Side-chain lessons from a nanobody against a HotDog domain

A glutamate on a largely hydrophobic helix marked this site on the acyl-CoA thioesterase-like N-terminal HotDog domain-containing protein from an Actinomycetes bacterium. The binder was a nanobody, numbered sequentially rather than by an antibody scheme. Every structure, and every gain, loss or tie, was computed rather than measured.

Target sequence: MTQPEALLLERLAVVLATSPAVPYLGLRGEIVDARVVVTLPGLEQHVGDVSQRSVHGGVLAAFLETAALAMLQAHGSGDPVKALSFTSAFVRPAQVVDTYAAVDVVRIGRRIAHVRVGAWQGDVDNFVATGQGTFSLR

Starting nanobody: EVQLVESGGGLVQPGGSLRLSCVGSGRTSDIGSMGWYRQAPGQEPEFLARIFVDGSTWYADSVKGRFTISRDLAKSTVYLQMDYLKPEDTAVYYCNAFLLRSFRFAWGQGTQVTVSS

In silico complex, binder last:
Amino acid sequence: MTQPEALLLERLAVVLATSPAVPYLGLRGEIVDARVVVTLPGLEQHVGDVSQRSVHGGVLAAFLETAALAMLQAHGSGDPVKALSFTSAFVRPAQVVDTYAAVDVVRIGRRIAHVRVGAWQGDVDNFVATGQGTFSLR
Amino acid sequence: EVQLVESGGGLVQPGGSLRLSCVGSGRTSDIGSMGWYRQAPGQEPEFLARIFVDGSTWYADSVKGRFTISRDLAKSTVYLQMDYLKPEDTAVYYCNAFLLRSFRFAWGQGTQVTVSS
Repeated sequence: MTQPEALLLERLAVVLATSPAVPYLGLRGEIVDARVVVTLPGLEQHVGDVSQRSVHGGVLAAFLETAALAMLQAHGSGDPVKALSFTSAFVRPAQVVDTYAAVDVVRIGRRIAHVRVGAWQGDVDNFVATGQGTFSLR
Repeated sequence: EVQLVESGGGLVQPGGSLRLSCVGSGRTSDIGSMGWYRQAPGQEPEFLARIFVDGSTWYADSVKGRFTISRDLAKSTVYLQMDYLKPEDTAVYYCNAFLLRSFRFAWGQGTQVTVSS
């Protein structure tokens, strides 16, 4: 783990420790394939479809948005970030296992950031869910 | 193992100042960032400030301009300078450190700060 990645991971851990959504979601930061990601653990409380035992769509949506908010906050001055818009798409059913989200800052200005989020469970090239949105950096 | 010990708390009048210290010991090479939190009775813990290994700092809005975090890397010590103290700053103040090997926080036992006339 390089020094910039270690610092970002540490900042992310601090942000997640103070987020109101994190106690239910159980989010943590970690390094996966040499990048800092946000991880949604596979927990029974996240099950939405009991017949397929898949993660609830609302949980996935909250996860993607929270990951984007937390990562933007971790990159910046630690100030809370506000979502202006966020759209999520569910590509395939997510099993009740760890889900990883990579947050991609597509564009960043002084007050506004545009972000994309991709989430996967086993194969990073096969997303279970995606999201994108714009965020206020103040 | 990392141990953290806070000191410098006490009774102070409104408008006064205090400087808290938190000394890390044990496996101090495992310490990353260090920070300060406080908890008043019946309330959730509140983040105040954190200082990272590169010297960058984060502050909660509630304390910006009044509190200053700093550290001495050689002594594994973090400080919180608290100025213009108000009765609402009364709380137990906790130091913590992010542990690089476990990705967990080590916490001190806390030091009481009471702002009262």

That glutamate, target E10, began hydrogen-bonded to S33 of the nanobody's CDR1. CDR2 lay against target L7, R11, V14 and V15, CDR3 reached target L9, A13 and V14, and framework K64 formed a salt bridge with target D79. Below, residues belong to the nanobody unless marked as the target's. Each mutant was made from the running best, initially the starting design.

1. With S56N installed in CDR2, the nanobody was predicted to be a far inferior binder. S56 had hydrogen-bonded to target R11, whereas the mutant had no reliable pose. Asparagine can also accept hydrogen bonds, so its greater length or different geometry may have been the difficulty.

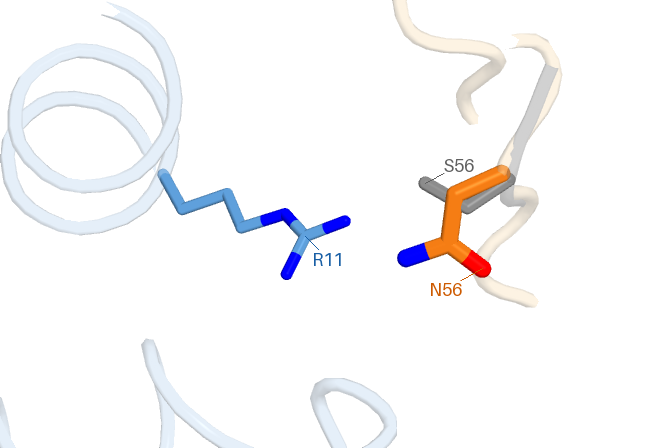
S56N beside target R11, with the old side chain gray, the new one orange and target residues blue. Here and below, any dashes link polar atoms that lie close in one sampled model; the text follows the consensus of the predictions, so the two can differ.

2. Against the target, the CDR3 mutant F103N was predicted to perform better than the running best. F103 had rested on target L9, while asparagine only grazed target G29. Losing a hydrophobic contact does not readily explain a gain, though this spot may have suited a smaller, polar residue. F103N was carried forward.

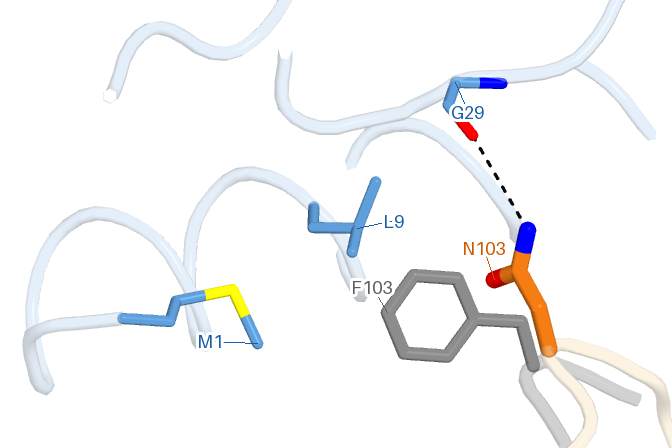
F103N with target M1, L9 and G29.

3. With F98K in CDR3, the modelled interaction suffered badly. The ring had lain against target E10 and A13, and no dependable pose emerged without it. Lysine might have paired with the glutamate, but this position apparently needed a broad nonpolar surface more than an opposite charge.

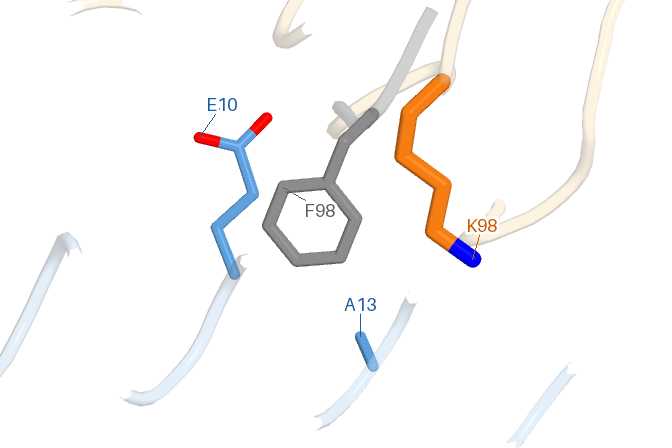
F98K with target E10 and A13.

4. The CDR2 mutant F52M versus the running best: predicted binding was much weaker. F52 had spanned target L7, E10 and R11, and the mutant could not be placed with confidence. Methionine is hydrophobic but flexible, and probably could not replace a flat ring lying across those side chains.

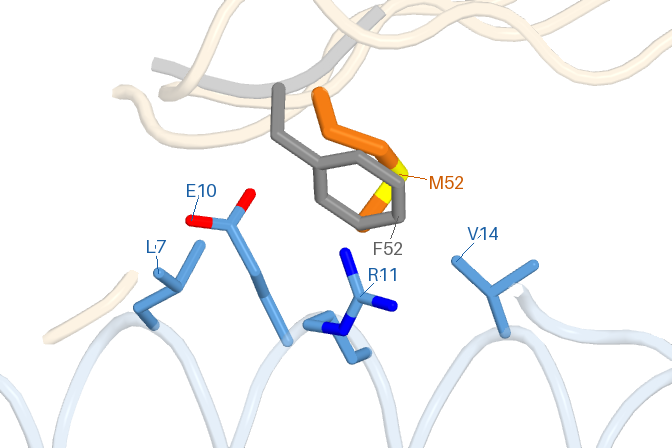
F52M with target L7, E10, R11 and V14.

5. With F105S in CDR3, the nanobody was expected to be an inferior binder. F105 had covered target V14, whereas serine kept no consistent contact. A short, polar side chain presumably left that nonpolar stretch of helix uncovered.

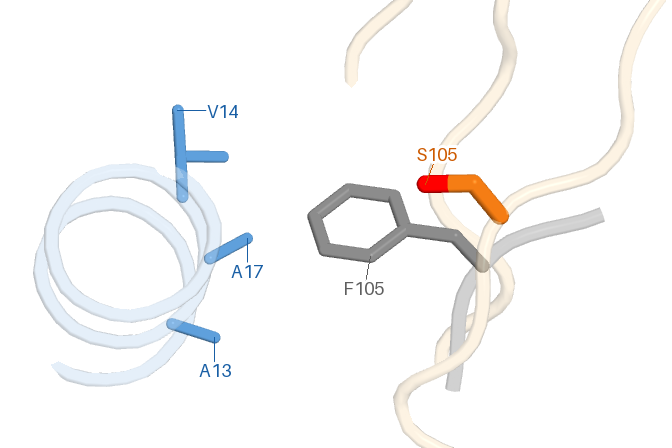
F105S with target A13, V14 and A17.

6. Against the target, F52P was computed to perform far worse than the running best. The aromatic contact with target L7, E10 and R11 gave way to an uncertain pose. Proline constrains the backbone, but since methionine had also fared badly, loss of the ring was the simplest shared explanation.

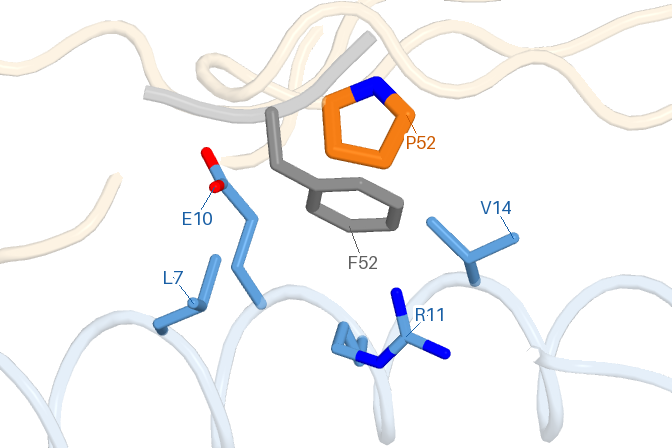
F52P with target L7, E10, R11 and V14.

7. With W58H in CDR2, the predicted interaction suffered severely. Tryptophan had contacted target R11, V14, V15, A74, S77 and G78, and hydrogen-bonded to the backbone of target S77. Histidine merely brushed target G78. F98 picked up target L9, but K64 lost its salt bridge to target D79. The smaller ring seemed unable to span both helix and loop.

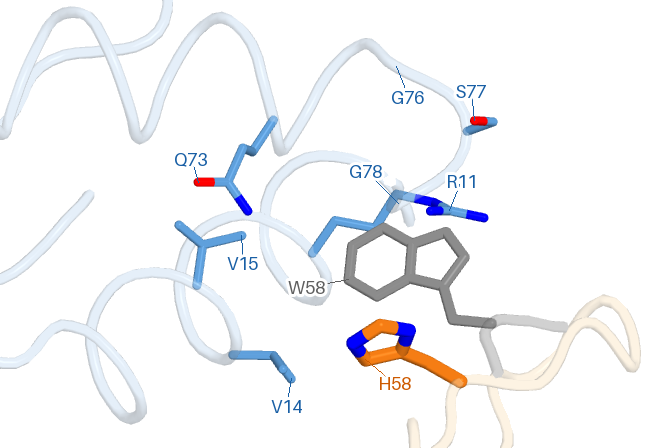
W58H with target R11, V14, V15, Q73 and G76 to G78.

8. G32T in CDR1 together with F52P, versus the running best: the mutant was predicted to bind much more weakly. G32 had only skimmed target E10, while F52 had covered target L7, E10 and R11. No credible pose remained. F52P alone had done the same, so little could be learned about threonine.

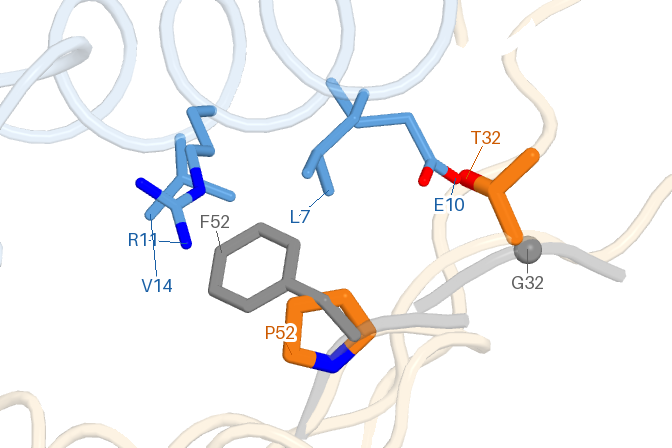
G32T and F52P, laid onto the earlier design's pose, with target L7, E10, R11 and V14.

9. With F105V installed, the nanobody was modelled as a far inferior binder. Valine gave up the contact with target V14 and scarcely reached target A17 and T18. F98 now met target V14, but the W58 hydrogen bond to target S77 and the K64 salt bridge disappeared. Taken with serine, this suggested that position 105 needed reach as well as hydrophobicity.

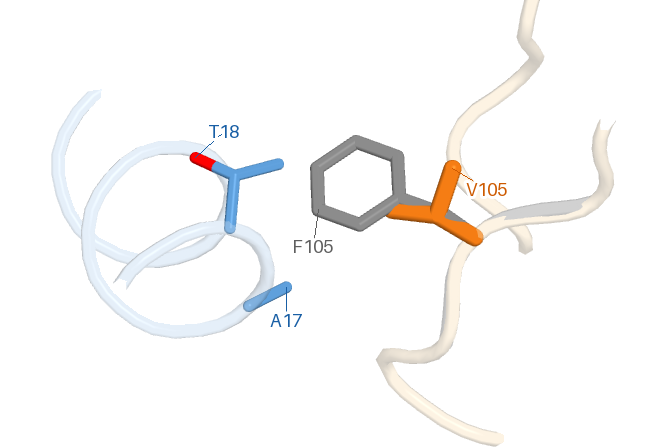
F105V with target A17 and T18, the old binder laid onto the new pose.

10. Against the target, the CDR2 mutant V53R was predicted to perform on par with the running best. Valine had hardly touched target E10, and arginine formed a salt bridge with it. The cost of desolvating the charges and ordering a long side chain may have cancelled the benefit. The mutation was not kept.

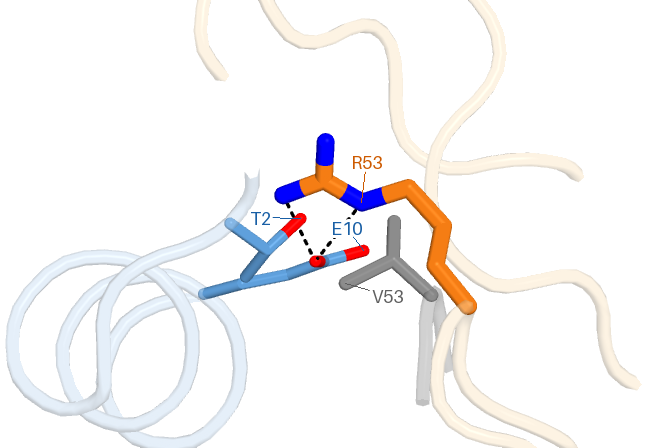
V53R with target T2 and E10.

11. With S33D and F105W combined, the computed interaction suffered greatly. S33 had made a backbone hydrogen bond to target E10, and F105 had covered target V14, but the mutant found no trustworthy pose. Aspartate could have repelled the glutamate, or tryptophan could have been too bulky. Neither was tested alone.

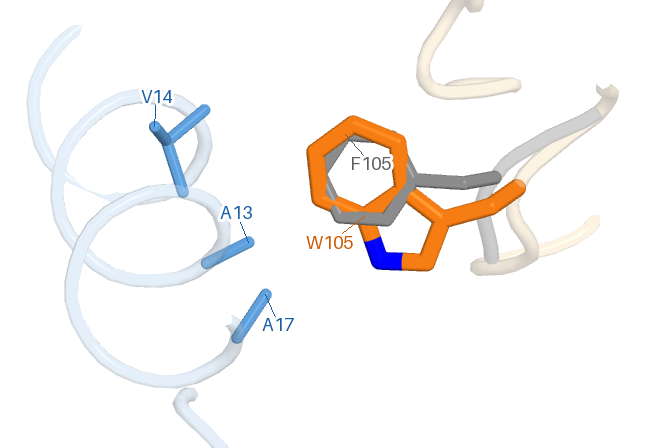
F105W, laid onto the earlier design's pose, with target A13, V14 and A17.

12. S33Y versus the running best: expected binding was much weaker. Again the pose was uncertain. Tyrosine retains the backbone groups that let serine bond to target E10, so its ring probably crowded a position close to the helix.

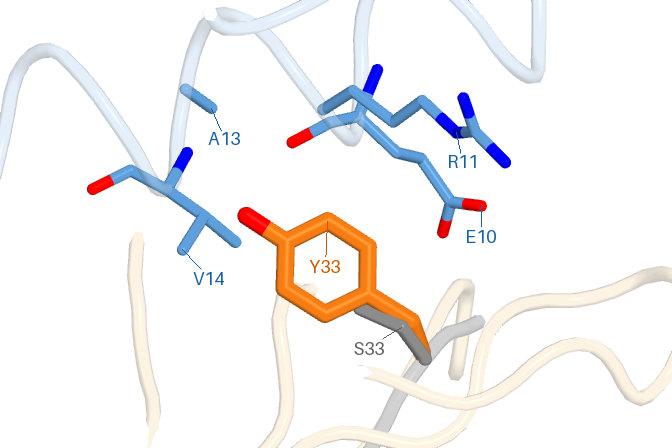
S33Y, laid onto the earlier design's pose, with target E10, R11, A13 and V14.

13. With V53S in CDR2 and L100F in CDR3, the nanobody was predicted to be a superior binder. Both old residues had only grazed target E10. S53 now hydrogen-bonded to it through backbone and side chain, while F100 lay against target M1, A6 and E10. Either the polar bonds or the added packing could have helped, and both mutations were carried forward.

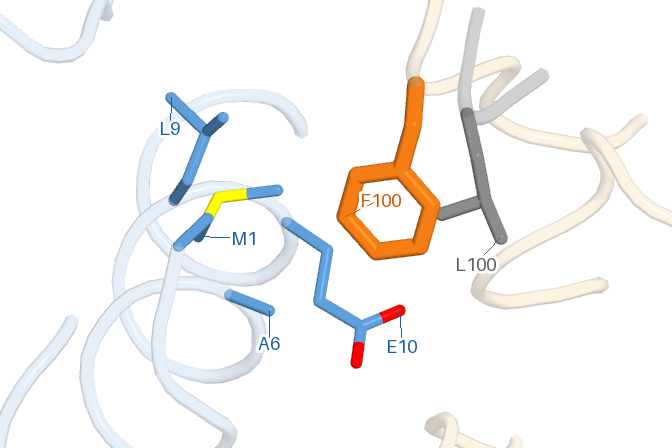
L100F with target M1, A6, L9 and E10.

14. Against the target, F100T was modelled as performing about as well as the running best. Threonine kept the contacts with target M1 and A6 but not target E10, and S33 lost its backbone bond to that glutamate. A ring therefore seemed dispensable here, hinting that S53 had mattered in the previous gain without proving it. F100 stayed.

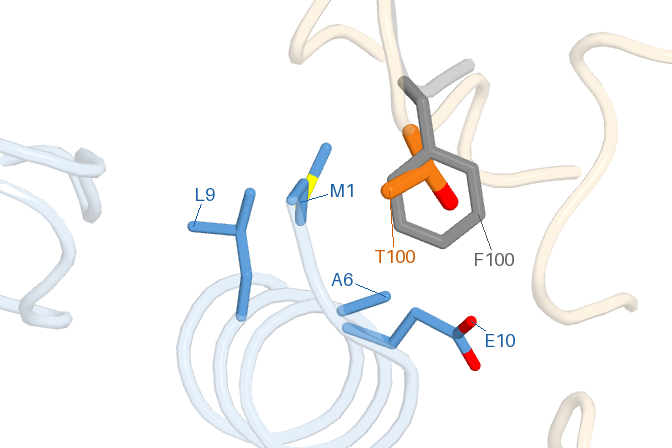
F100T with target M1, A6, L9 and E10.

15. With S56D and W58H together, the predicted interaction suffered. D56 replaced the hydrogen bond to target R11 with a salt bridge, and D54 formed another. H58 kept the bond to the backbone of target S77 but lost tryptophan's broad packing, and F52 left target L7. The charge pairs apparently did not repay the lost surface, though S56D was never tested alone.

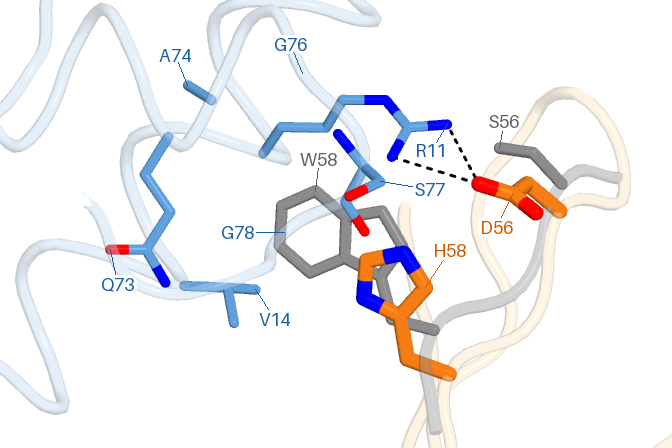
S56D and W58H with target R11, V14, Q73, A74 and G76 to G78.

16. The CDR2 mutant R50G versus the running best: predicted binding was tighter. Arginine had leaned on target V14, and glycine made no lasting contact. However, framework F47 now met target V14, framework Y37 met target T18, and S33 settled against target E10. Removing a long, charged side chain probably let the nonpolar helix face sit closer. R50G was carried forward.

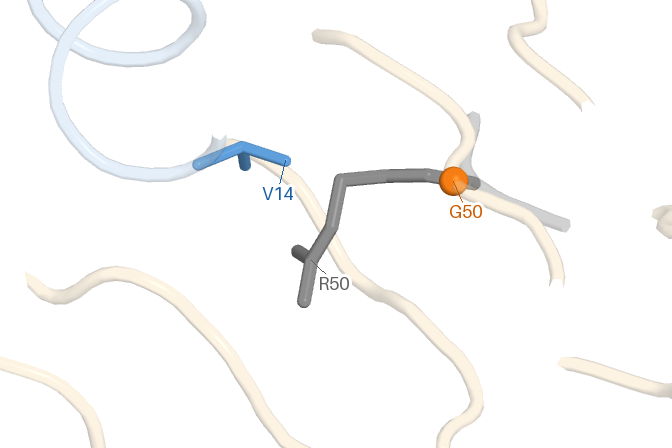
R50G with target V14.

17. With D54G in CDR2, the nanobody was expected to be a far inferior binder. D54 had rested against target L7, and the mutant had no convincing pose. That modest contact hardly explained so large a loss, and glycine may also have loosened the loop bearing F52 and S53.

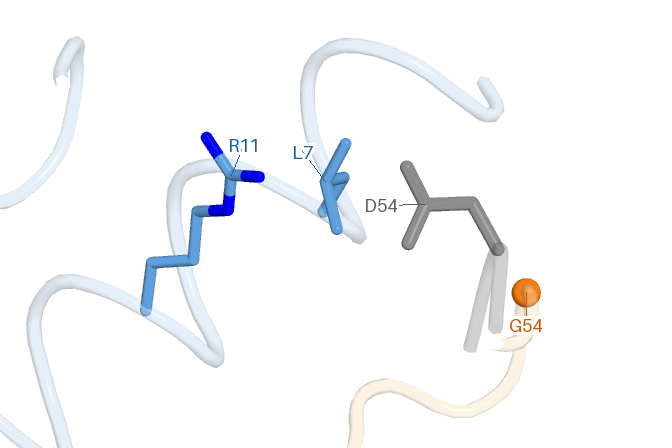
D54G, laid onto the earlier design's pose, with target L7 and R11.

The best design overall was mutant 16, carrying R50G, V53S, L100F and F103N. It was predicted to bind far better than the start, with a confidently modelled interface in which N103 hydrogen-bonded to the backbone of target G29.

Final nanobody: EVQLVESGGGLVQPGGSLRLSCVGSGRTSDIGSMGWYRQAPGQEPEFLAGIFSDGSTWYADSVKGRFTISRDLAKSTVYLQMDYLKPEDTAVYYCNAFLFRSNRFAWGQGTQVTVSS

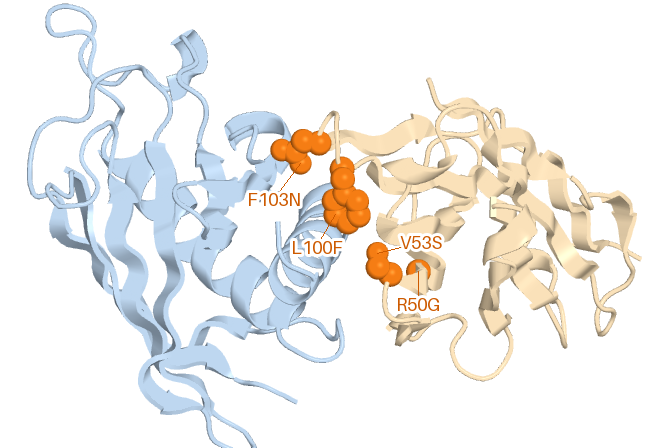
The final complex, with the target pale blue, the binder pale orange and side chains that differ from the start as orange spheres.

For this target, the predictions favored aromatic cover along the helix: F52 over target L7 to V14, F98 over target L9, E10 and A13, F105 over target A13, V14 and A17, and W58 linking target V14 and V15 to the loop around target S77. They favored small polar residues at the helix's charges, with S33 and S53 at target E10 and S56 at target R11, and retention of D54 beside target L7. Glycine at 50 apparently made room for framework aromatics, asparagine was preferred to phenylalanine at 103, and position 100 accepted phenylalanine or threonine. The changes to avoid were shrinking or replacing the four main rings, adding bulk at 33, asparagine at 56 and glycine at 54. No mutant that introduced a salt bridge to the helix improved predicted binding.